# Reshaping a minibinder against a CarD family regulator

A histidine, the middle of three clustered on one loop, marks this site on the target, a CarD family transcriptional regulator from Actinomycetes. Strands and helices flank the loop, and a 90-residue minibinder lies across them.

Target sequence: MKFSQGQTVVHPHHGPSTVIEITTRPVRGIPMTYLRLQVQGSALEIGVPLDRADDVGLRPLLDDEQRARLLAVLGGPGEAQEAAWSRRYKATQDRLRVGDLLVTAGVVRDLTRRLHAHGLSLGERDQLREARALLVAEASVALALPHEEAEHRLDEAILGRVATAS

Starting binder: MVRIYVLYNPKGWSASFIVIKPGKKKQRAVSSPFGEAIKVLEKKGYNFSGYYRATIDLTEEEVKELVKELKDKEEKDILEDFIELYLKNN

A model of the two together, with the target as the first chain:
């Protein structure tokens, strides 16, 4: 992936971030080039060695086609879930470990629908909270919406057009 | 204190080391695979197995001890530089 100052990239844990600087400096006698990332909506700045950016999983923001696919996944049919909570928790962990935003969207869809139909265990609530936060953060930046509005758009896609909030 | 976020992704494990100081609003971090650092922490009793992501908190001294144990030159150099820039500001 090529990087430019001012570009928005997504850190897989910390979410959308701006490349504020690309600098080379000696690190114990060896030149090392770093990306300086400002996490959007946060006081956190992250240094990433340029040569490790792909290994860390930095990626670009979704384009229009990818956003349409995201919404289609959220609105699409759910995947079959294990009946036993421990197997279901592990299956969810395995899906999240894929590290793909569309797979993560499927997890958020399935857990959100399960929450409304059956409820979630404590572990599943933690999984949903973490996965949902990343999805909302990226949607907020990609759609140029406040977090609350992005959250509503995702919920509308997942649960259908529920006219309870706007 | 240094907070470590450990994350699994398609490229393998990675971690972010984040300096958290009382009274400071700015937070500084370094993010890289840090595969050896994660393994050393596992040997010290931190459990990352089976988790999609994990968060642990280390004291500044625990981070310095971790770095002394590293044999991977790149990870060691990155974390020693991080310590010098952001932890040694006394």
């Amino acid at each position: 992936m090529k990087f430019s100052q001012g570009q928005t990239v997504v850190h897989p844990h910390h979410g959308p971030s701006t490349v504020i600087e690309i600098t080379t400096r000696p690190v114990r006698g060896i030149p090392m080039t770093y990306l300086r990332l400002q996490v959007q909506g946060s006081a956190l700045e992250i240094g990433v060695p340029l040569d490790r950016a792909d290994d860390v999983g930095l990626r670009p923001l979704l384009d229009d086609e990818q956003r349409a696919r995201l919404l289609a996944v959220l609105g699409g049919p759910g995947e079959a879930q294990e009946a036993a909570w421990s197997r279901r928790y592990k299956a969810t962990q395995d899906r999240l470990r894929v590290g793909d935003l569309l797979v993560t969207a499927g997890v958020v869809r399935d857990l959100t629908r399960r929450l409304h139909a059956h409820g979630l265990s404590l572990g599943e609530r933690d999984q949903l909270r973490e996965a949902r936060a990343l999805l909302v953060a990226e949607a907020s930046v990609a759609l140029a919406l406040p977090h609350e509005e992005a959250e509503h758009r995702l919920d509308e896609a997942i649960l259908g057009r529920v006219a309870t909030a706007s | 204190m240094v907070r470590i976020y450990v994350l699994y992704n398609p490229k393998g494990w990675s971690a972010s080391f984040i300096v958290i100081k009382p009274g400071k609003k700015k937070q500084r971090a370094v993010s890289s695979p840090f595969g050896e650092a994660i393994k050393v922490l596992e040997k010290k009793g931190y459990n990352f197995s089976g988790y999609y992501r994990a968060t642990i908190d280390l004291t500044e001294e625990e981070v310095k001890e971790l770095v002394k144990e590293l044999k991977d030159k790149e990870e060691k150099d990155i974390l020693e530089d991080f310590i010098e820039l952001y932890l040694k500001n006394n």

All structures and binding changes here are computed predictions, not measurements. Each step makes replacements in the reference, the best binder so far, and only an improvement is carried forward.

## 1. Y5→T and N9→R

In which direction do Y5→T and N9→R push predicted binding? Nowhere; it stays about level.

On the binder's first strand, Y5 lies against target H13 and H14, while the shorter threonine reaches only H13. Loop residue 9 trades a hydrogen bond to the target's V56 backbone for contact with P12 and G57. Binder S14 takes over that bond, which may offset the losses.

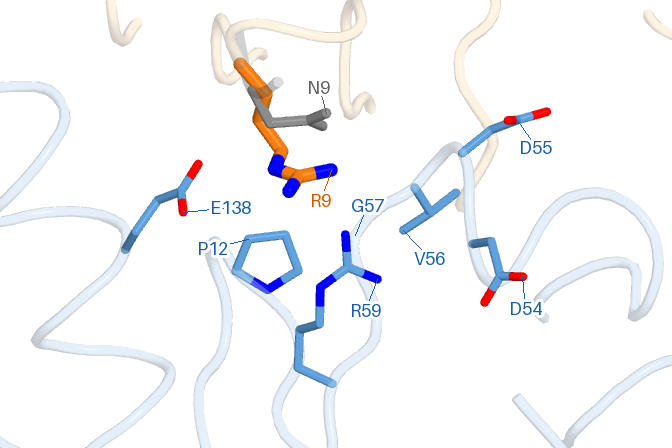
N9→R near target P12, V56 and G57, with the old binder overlaid on the new pose (old side chain gray, new orange, target residues blue). Here and below, any dashes link polar atoms that lie close in one sampled model; the text follows the consensus of the predictions, so the two can differ.

## 2. Y8→K, V30→I and R53→K

Do Y8→K, V30→I and R53→K weaken or strengthen binding? Neither; the prediction is steady.

Binder K8 largely lets go of target R97, while the larger I30 settles against target Y34 and G47. Lysine at 53 keeps the hydrogen bond to target H13 and still touches E130, though without arginine's salt bridge. Another long, positive side chain appears tolerable there.

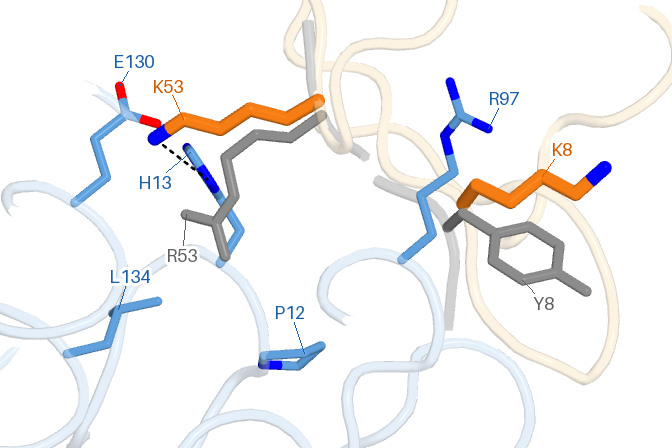
R53→K and Y8→K with target H13, R97 and E130.

## 3. L7→Y, F48→M and K73→G

Would ordering L7→Y, F48→M and K73→G give a better binder? No, an equivalent one is expected.

Binder L7 rests on target P12 and H13. Tyrosine keeps H13 and swaps P12 for a hydrogen bond to target H11, while binder Y51 loses its backbone bond to target R97, perhaps an even trade. Binder positions 48 and 73 have little or no target contact before or after.

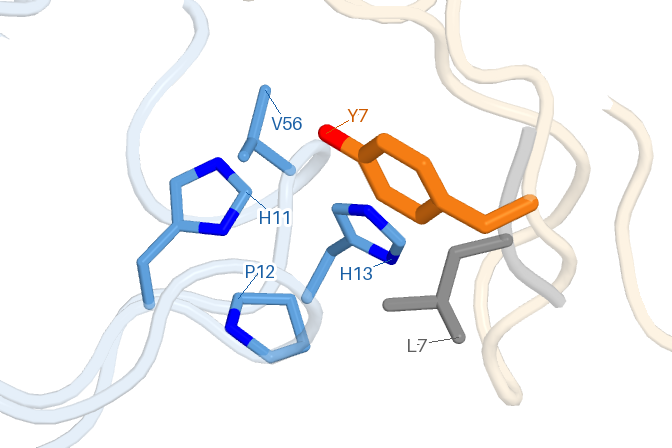
L7→Y beside target H11, P12 and H13.

## 4. I18→V, S31→K and R53→L

What is the consequence of I18→V, S31→K and R53→L? Reduced binding is predicted.

Leucine at 53 still touches target H13 but cannot supply arginine's hydrogen bond to it or the salt bridge to E130. The shorter binder V18 scarcely reaches target L44. Lysine at 31 gives up serine's hydrogen bond to target H11 and puts a long, charged chain against H11 and V56. Any of these could contribute.

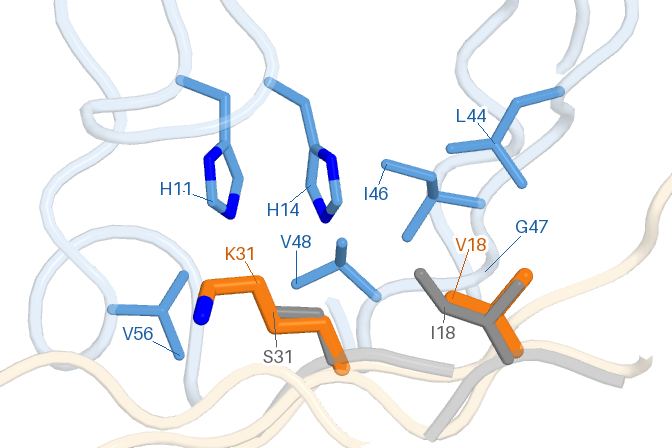
S31→K and I18→V with target H11, L44 and V56.

## 5. A29→Q and I78→Y

Which way do A29→Q and I78→Y move predicted binding? Steeply downward.

In the reference, A29 on the binder's third strand pairs its backbone with target E45 and G47 and nestles against I46. Binder I78, on the third helix, meets target M32. Larger side chains may not fit these places, but the variant cannot be placed reliably, so its contacts offer no explanation.

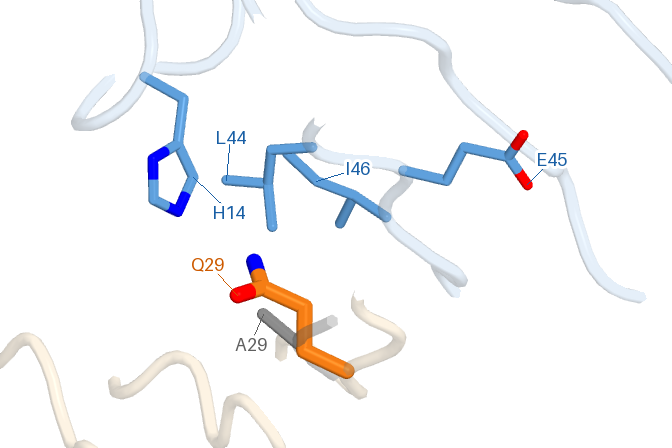
A29→Q near target H14, L44, E45 and I46.

## 6. S31→A and Y52→W

Do S31→A and Y52→W weaken or strengthen modelled binding? They strengthen it, and this design becomes the reference.

Binder loop residue Y52 leans on target L96 and R97. Tryptophan's broader ring system spans target L96, E130 and L134, and the residue hydrogen-bonds to Q93. Alanine at 31 loses the bond to target H11 but keeps backbone pairing with G47. The wider packing is a plausible source of the gain, though neither replacement is tested alone.

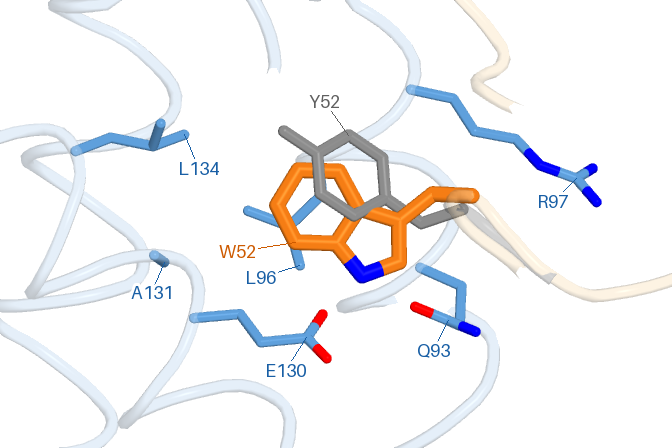
Y52→W among target Q93, L96, E130 and L134.

## 7. A31→D, W52→Y and R53→S

Would A31→D, W52→Y and R53→S give a better binder than the reference? No, a worse one is predicted.

Tyrosine at 52 only grazes target E130, and serine at 53 is apparently too short to hold target H13 or E130. Aspartate at 31 restores a hydrogen bond to target H11, but sets a charge against hydrophobic V56. The regained bond evidently does not make up for the rest.

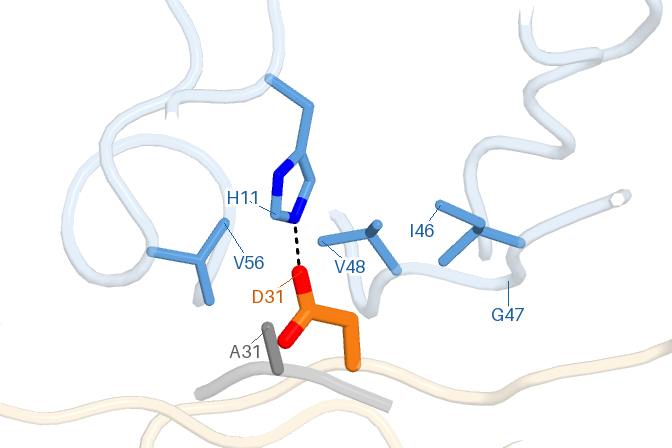
A31→D with target H11, G47 and V56.

## 8. A31→Y, W52→I and D81→T

What do A31→Y, W52→I and D81→T mean for computed binding? It is greatly reduced.

Binder Y31 presses against target H11, V48 and V56, while binder S16 loses its hold on target H14, suggesting that the ring disturbs its surroundings. Isoleucine at 52 retains only target L96. Neutral threonine at 81 still touches target V27 but forfeits the salt bridge to R25.

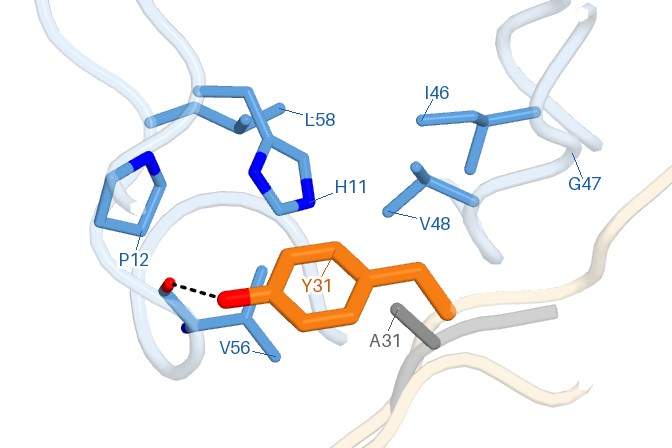
A31→Y among target H11, V48 and V56.

## 9. Q27→F and V30→N

In which direction do Q27→F and V30→N push predicted binding? Far downward.

Both sit on the binder's third strand, where Q27 pairs with the backbone of target A43 and E45, and V30 lightly brushes target Y34, I46 and G47. Asparagine generally suits strands less well than valine and may unsettle the pairing. That remains conjecture, since the variant yields no trustworthy bound structure.

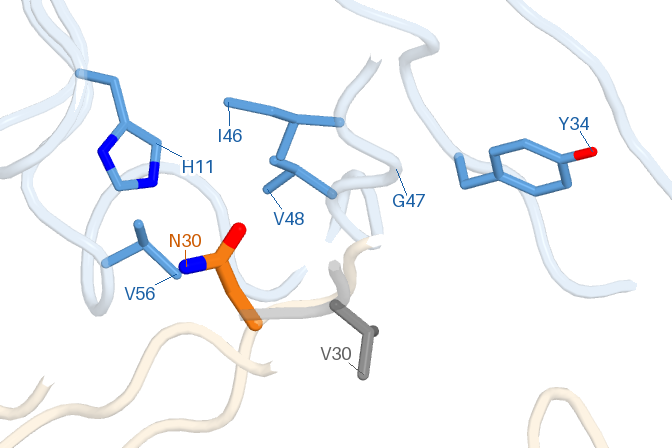
V30→N near target Y34, I46 and G47.

## 10. K11→N, S32→Y and P33→Y

Do K11→N, S32→Y and P33→Y weaken or strengthen binding? They are predicted to weaken it.

Binder N11 turns a contact with target D55 into a hydrogen bond, Y32 closes in on target P49 and R52, and Y33 keeps proline's partners, target R52 and D55. However, binder L7, N9 and P10 lose contacts with target H13, V56 and G99, respectively. Added bulk, or the loss of proline's rigidity, may shift the fit.

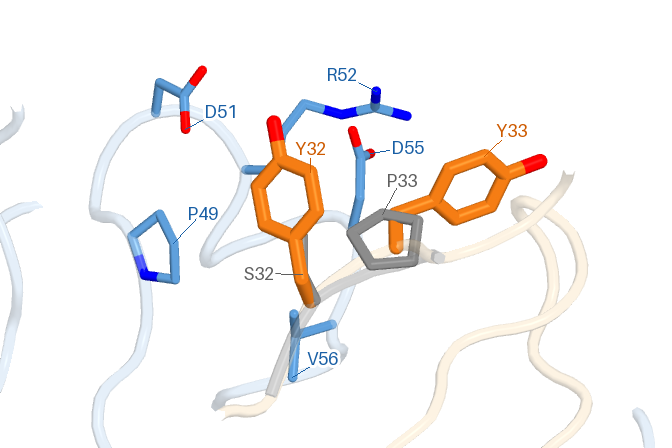
P33→Y and S32→Y with target P49, R52 and D55.

## 11. Y8→N, Y51→K and E84→D

Would ordering Y8→N, Y51→K and E84→D give a better binder? Yes, a better one is predicted, and it becomes the reference.

On the binder's third helix, E84 has no lasting target contact, whereas the shorter aspartate forms a salt bridge with target R28. Binder N8 still meets target R97, but K51 loses the backbone bond to it. Neighbouring W52 gains a hydrogen bond to the target's L96 backbone and contact with A131. Either the charge pair or the reseated tryptophan could explain the gain.

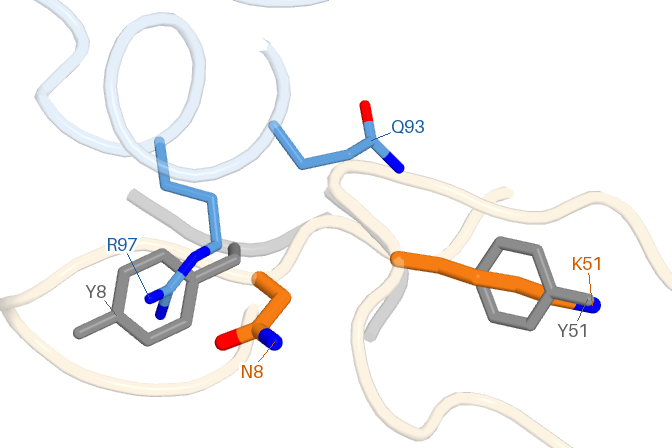
Y51→K and Y8→N with target Q93 and R97.

## 12. E80→D and D84→W

What is the consequence of E80→D and D84→W? Modelled binding is sharply reduced.

Binder D80 preserves its salt bridge to target R28, but tryptophan at 84 exchanges its own for packing against target V27 and R28. Farther away, binder W52 loses its bond to target L96 and its contact with R97. The arginine near position 84 may prefer an acid to a large ring.

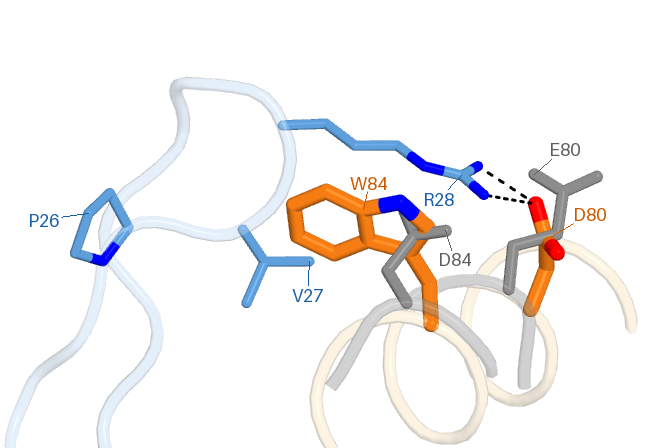
E80→D and D84→W by target V27 and R28, with the old binder overlaid on the new pose.

## 13. Q27→D and G50→K

Which way do Q27→D and G50→K move computed binding? Downward.

Binder D27 keeps glutamine's strand contacts, and K50 gains a backbone bond to target Q93, so the direct contacts do not explain the drop. Elsewhere, binder L7 and N8 release target H13 and R97, and binder W52 switches its hydrogen bond from target L96 to E130. Removing a flexible glycine may reshape the tryptophan's loop.

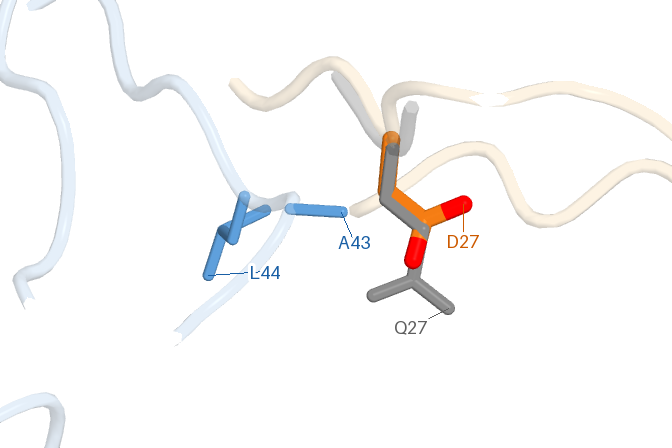
Q27→D beside target A43 and L44.

## 14. Y5→L and L7→I

Do Y5→L and L7→I weaken or strengthen predicted binding? Neither; it holds roughly steady.

Both new side chains still touch target H13, although position 5 gives up target H14 and position 7 gives up P12. Together with steps 1 and 3, this suggests that these first-strand positions accept varied shapes.

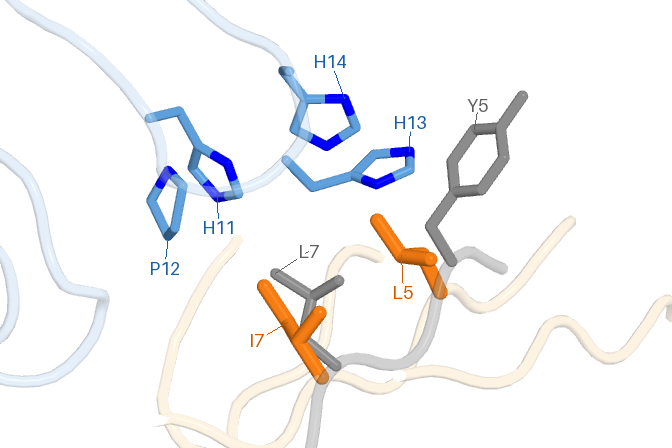
L7→I and Y5→L with target P12, H13 and H14.

## 15. A29→L and D81→N

Would A29→L and D81→N give a better binder than the reference? No, a worse one is expected.

Binder L29 keeps the backbone pairing and adds contact with target L44. Asparagine at 81 resembles aspartate in shape and still meets target V27, but without a charge it loses the salt bridge to R25. That loss, shared with step 8, is a plausible cause, though crowding at 29 is also possible.

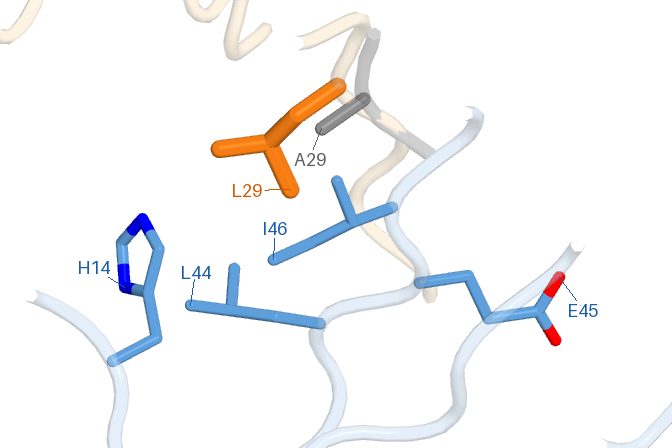
A29→L with target L44, E45 and I46.

## 16. K11→L, I18→K and E80→Q

What do K11→L, I18→K and E80→Q mean for predicted binding? It is reduced.

Glutamine at 80 stays against target R28 without a salt bridge, although binder D77 forms one instead. Lysine at 18 brings a charge to target L44, a hydrophobic partner probably better suited to isoleucine. Binder position 11 remains peripheral, and W52 again loses its bond to target L96. The causes cannot be separated.

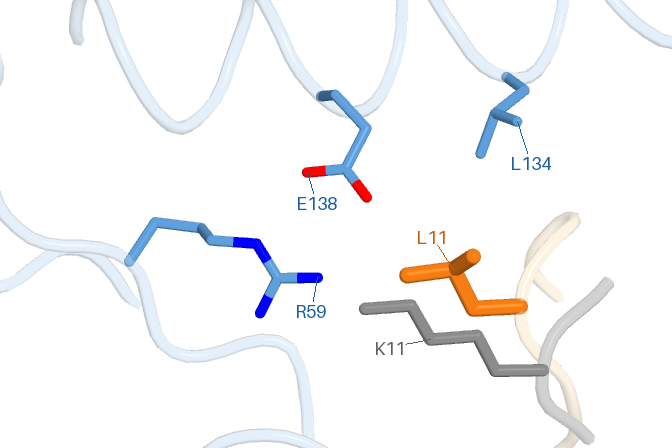
K11→L near target R59, L134 and E138, with the old binder overlaid on the new pose.

## What this target wants

The best design overall comes from step 11 and carries Y8→N, S31→A, Y51→K, Y52→W and E84→D. It has a confidently modelled interface and is predicted to bind better than the start.

Final binder: MVRIYVLNNPKGWSASFIVIKPGKKKQRAVASPFGEAIKVLEKKGYNFSGKWRATIDLTEEEVKELVKELKDKEEKDILEDFIDLYLKNN

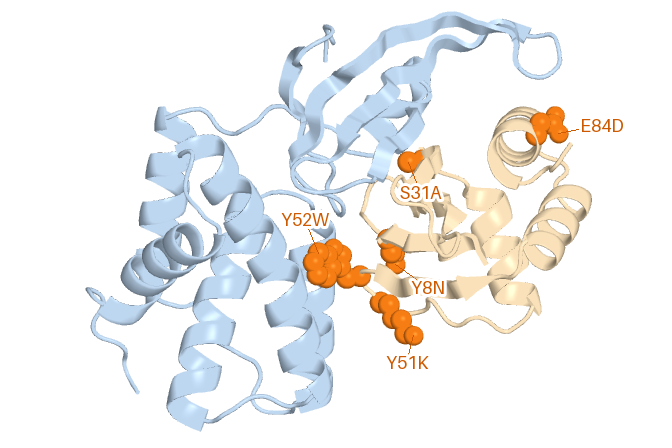
The final complex, with the target pale blue, the binder pale orange and side chains that differ from the start as orange spheres.

Because replacements always come in groups, preferences at single positions are inferences. The predictions favor a binder strand whose positions 27, 29 and 31 pair with the backbone of target A43, E45 and G47, with glutamine at 27 and small alanines at 29 and 31. Alongside, they favor hydrophobic binder I18 against target L44.

They also favor tryptophan at 52, spread across target L96, A131 and L134, and a long, positive side chain at 53 reaching target H13 and E130. Acids at binder positions 80, 81 and 84 complement target R25 and R28. Binder positions 5 and 7 are more permissive.

The predictions argue against adding bulk along the paired strand at 29 or 31, shrinking 52, or removing the charge from 53 or from those helix acids.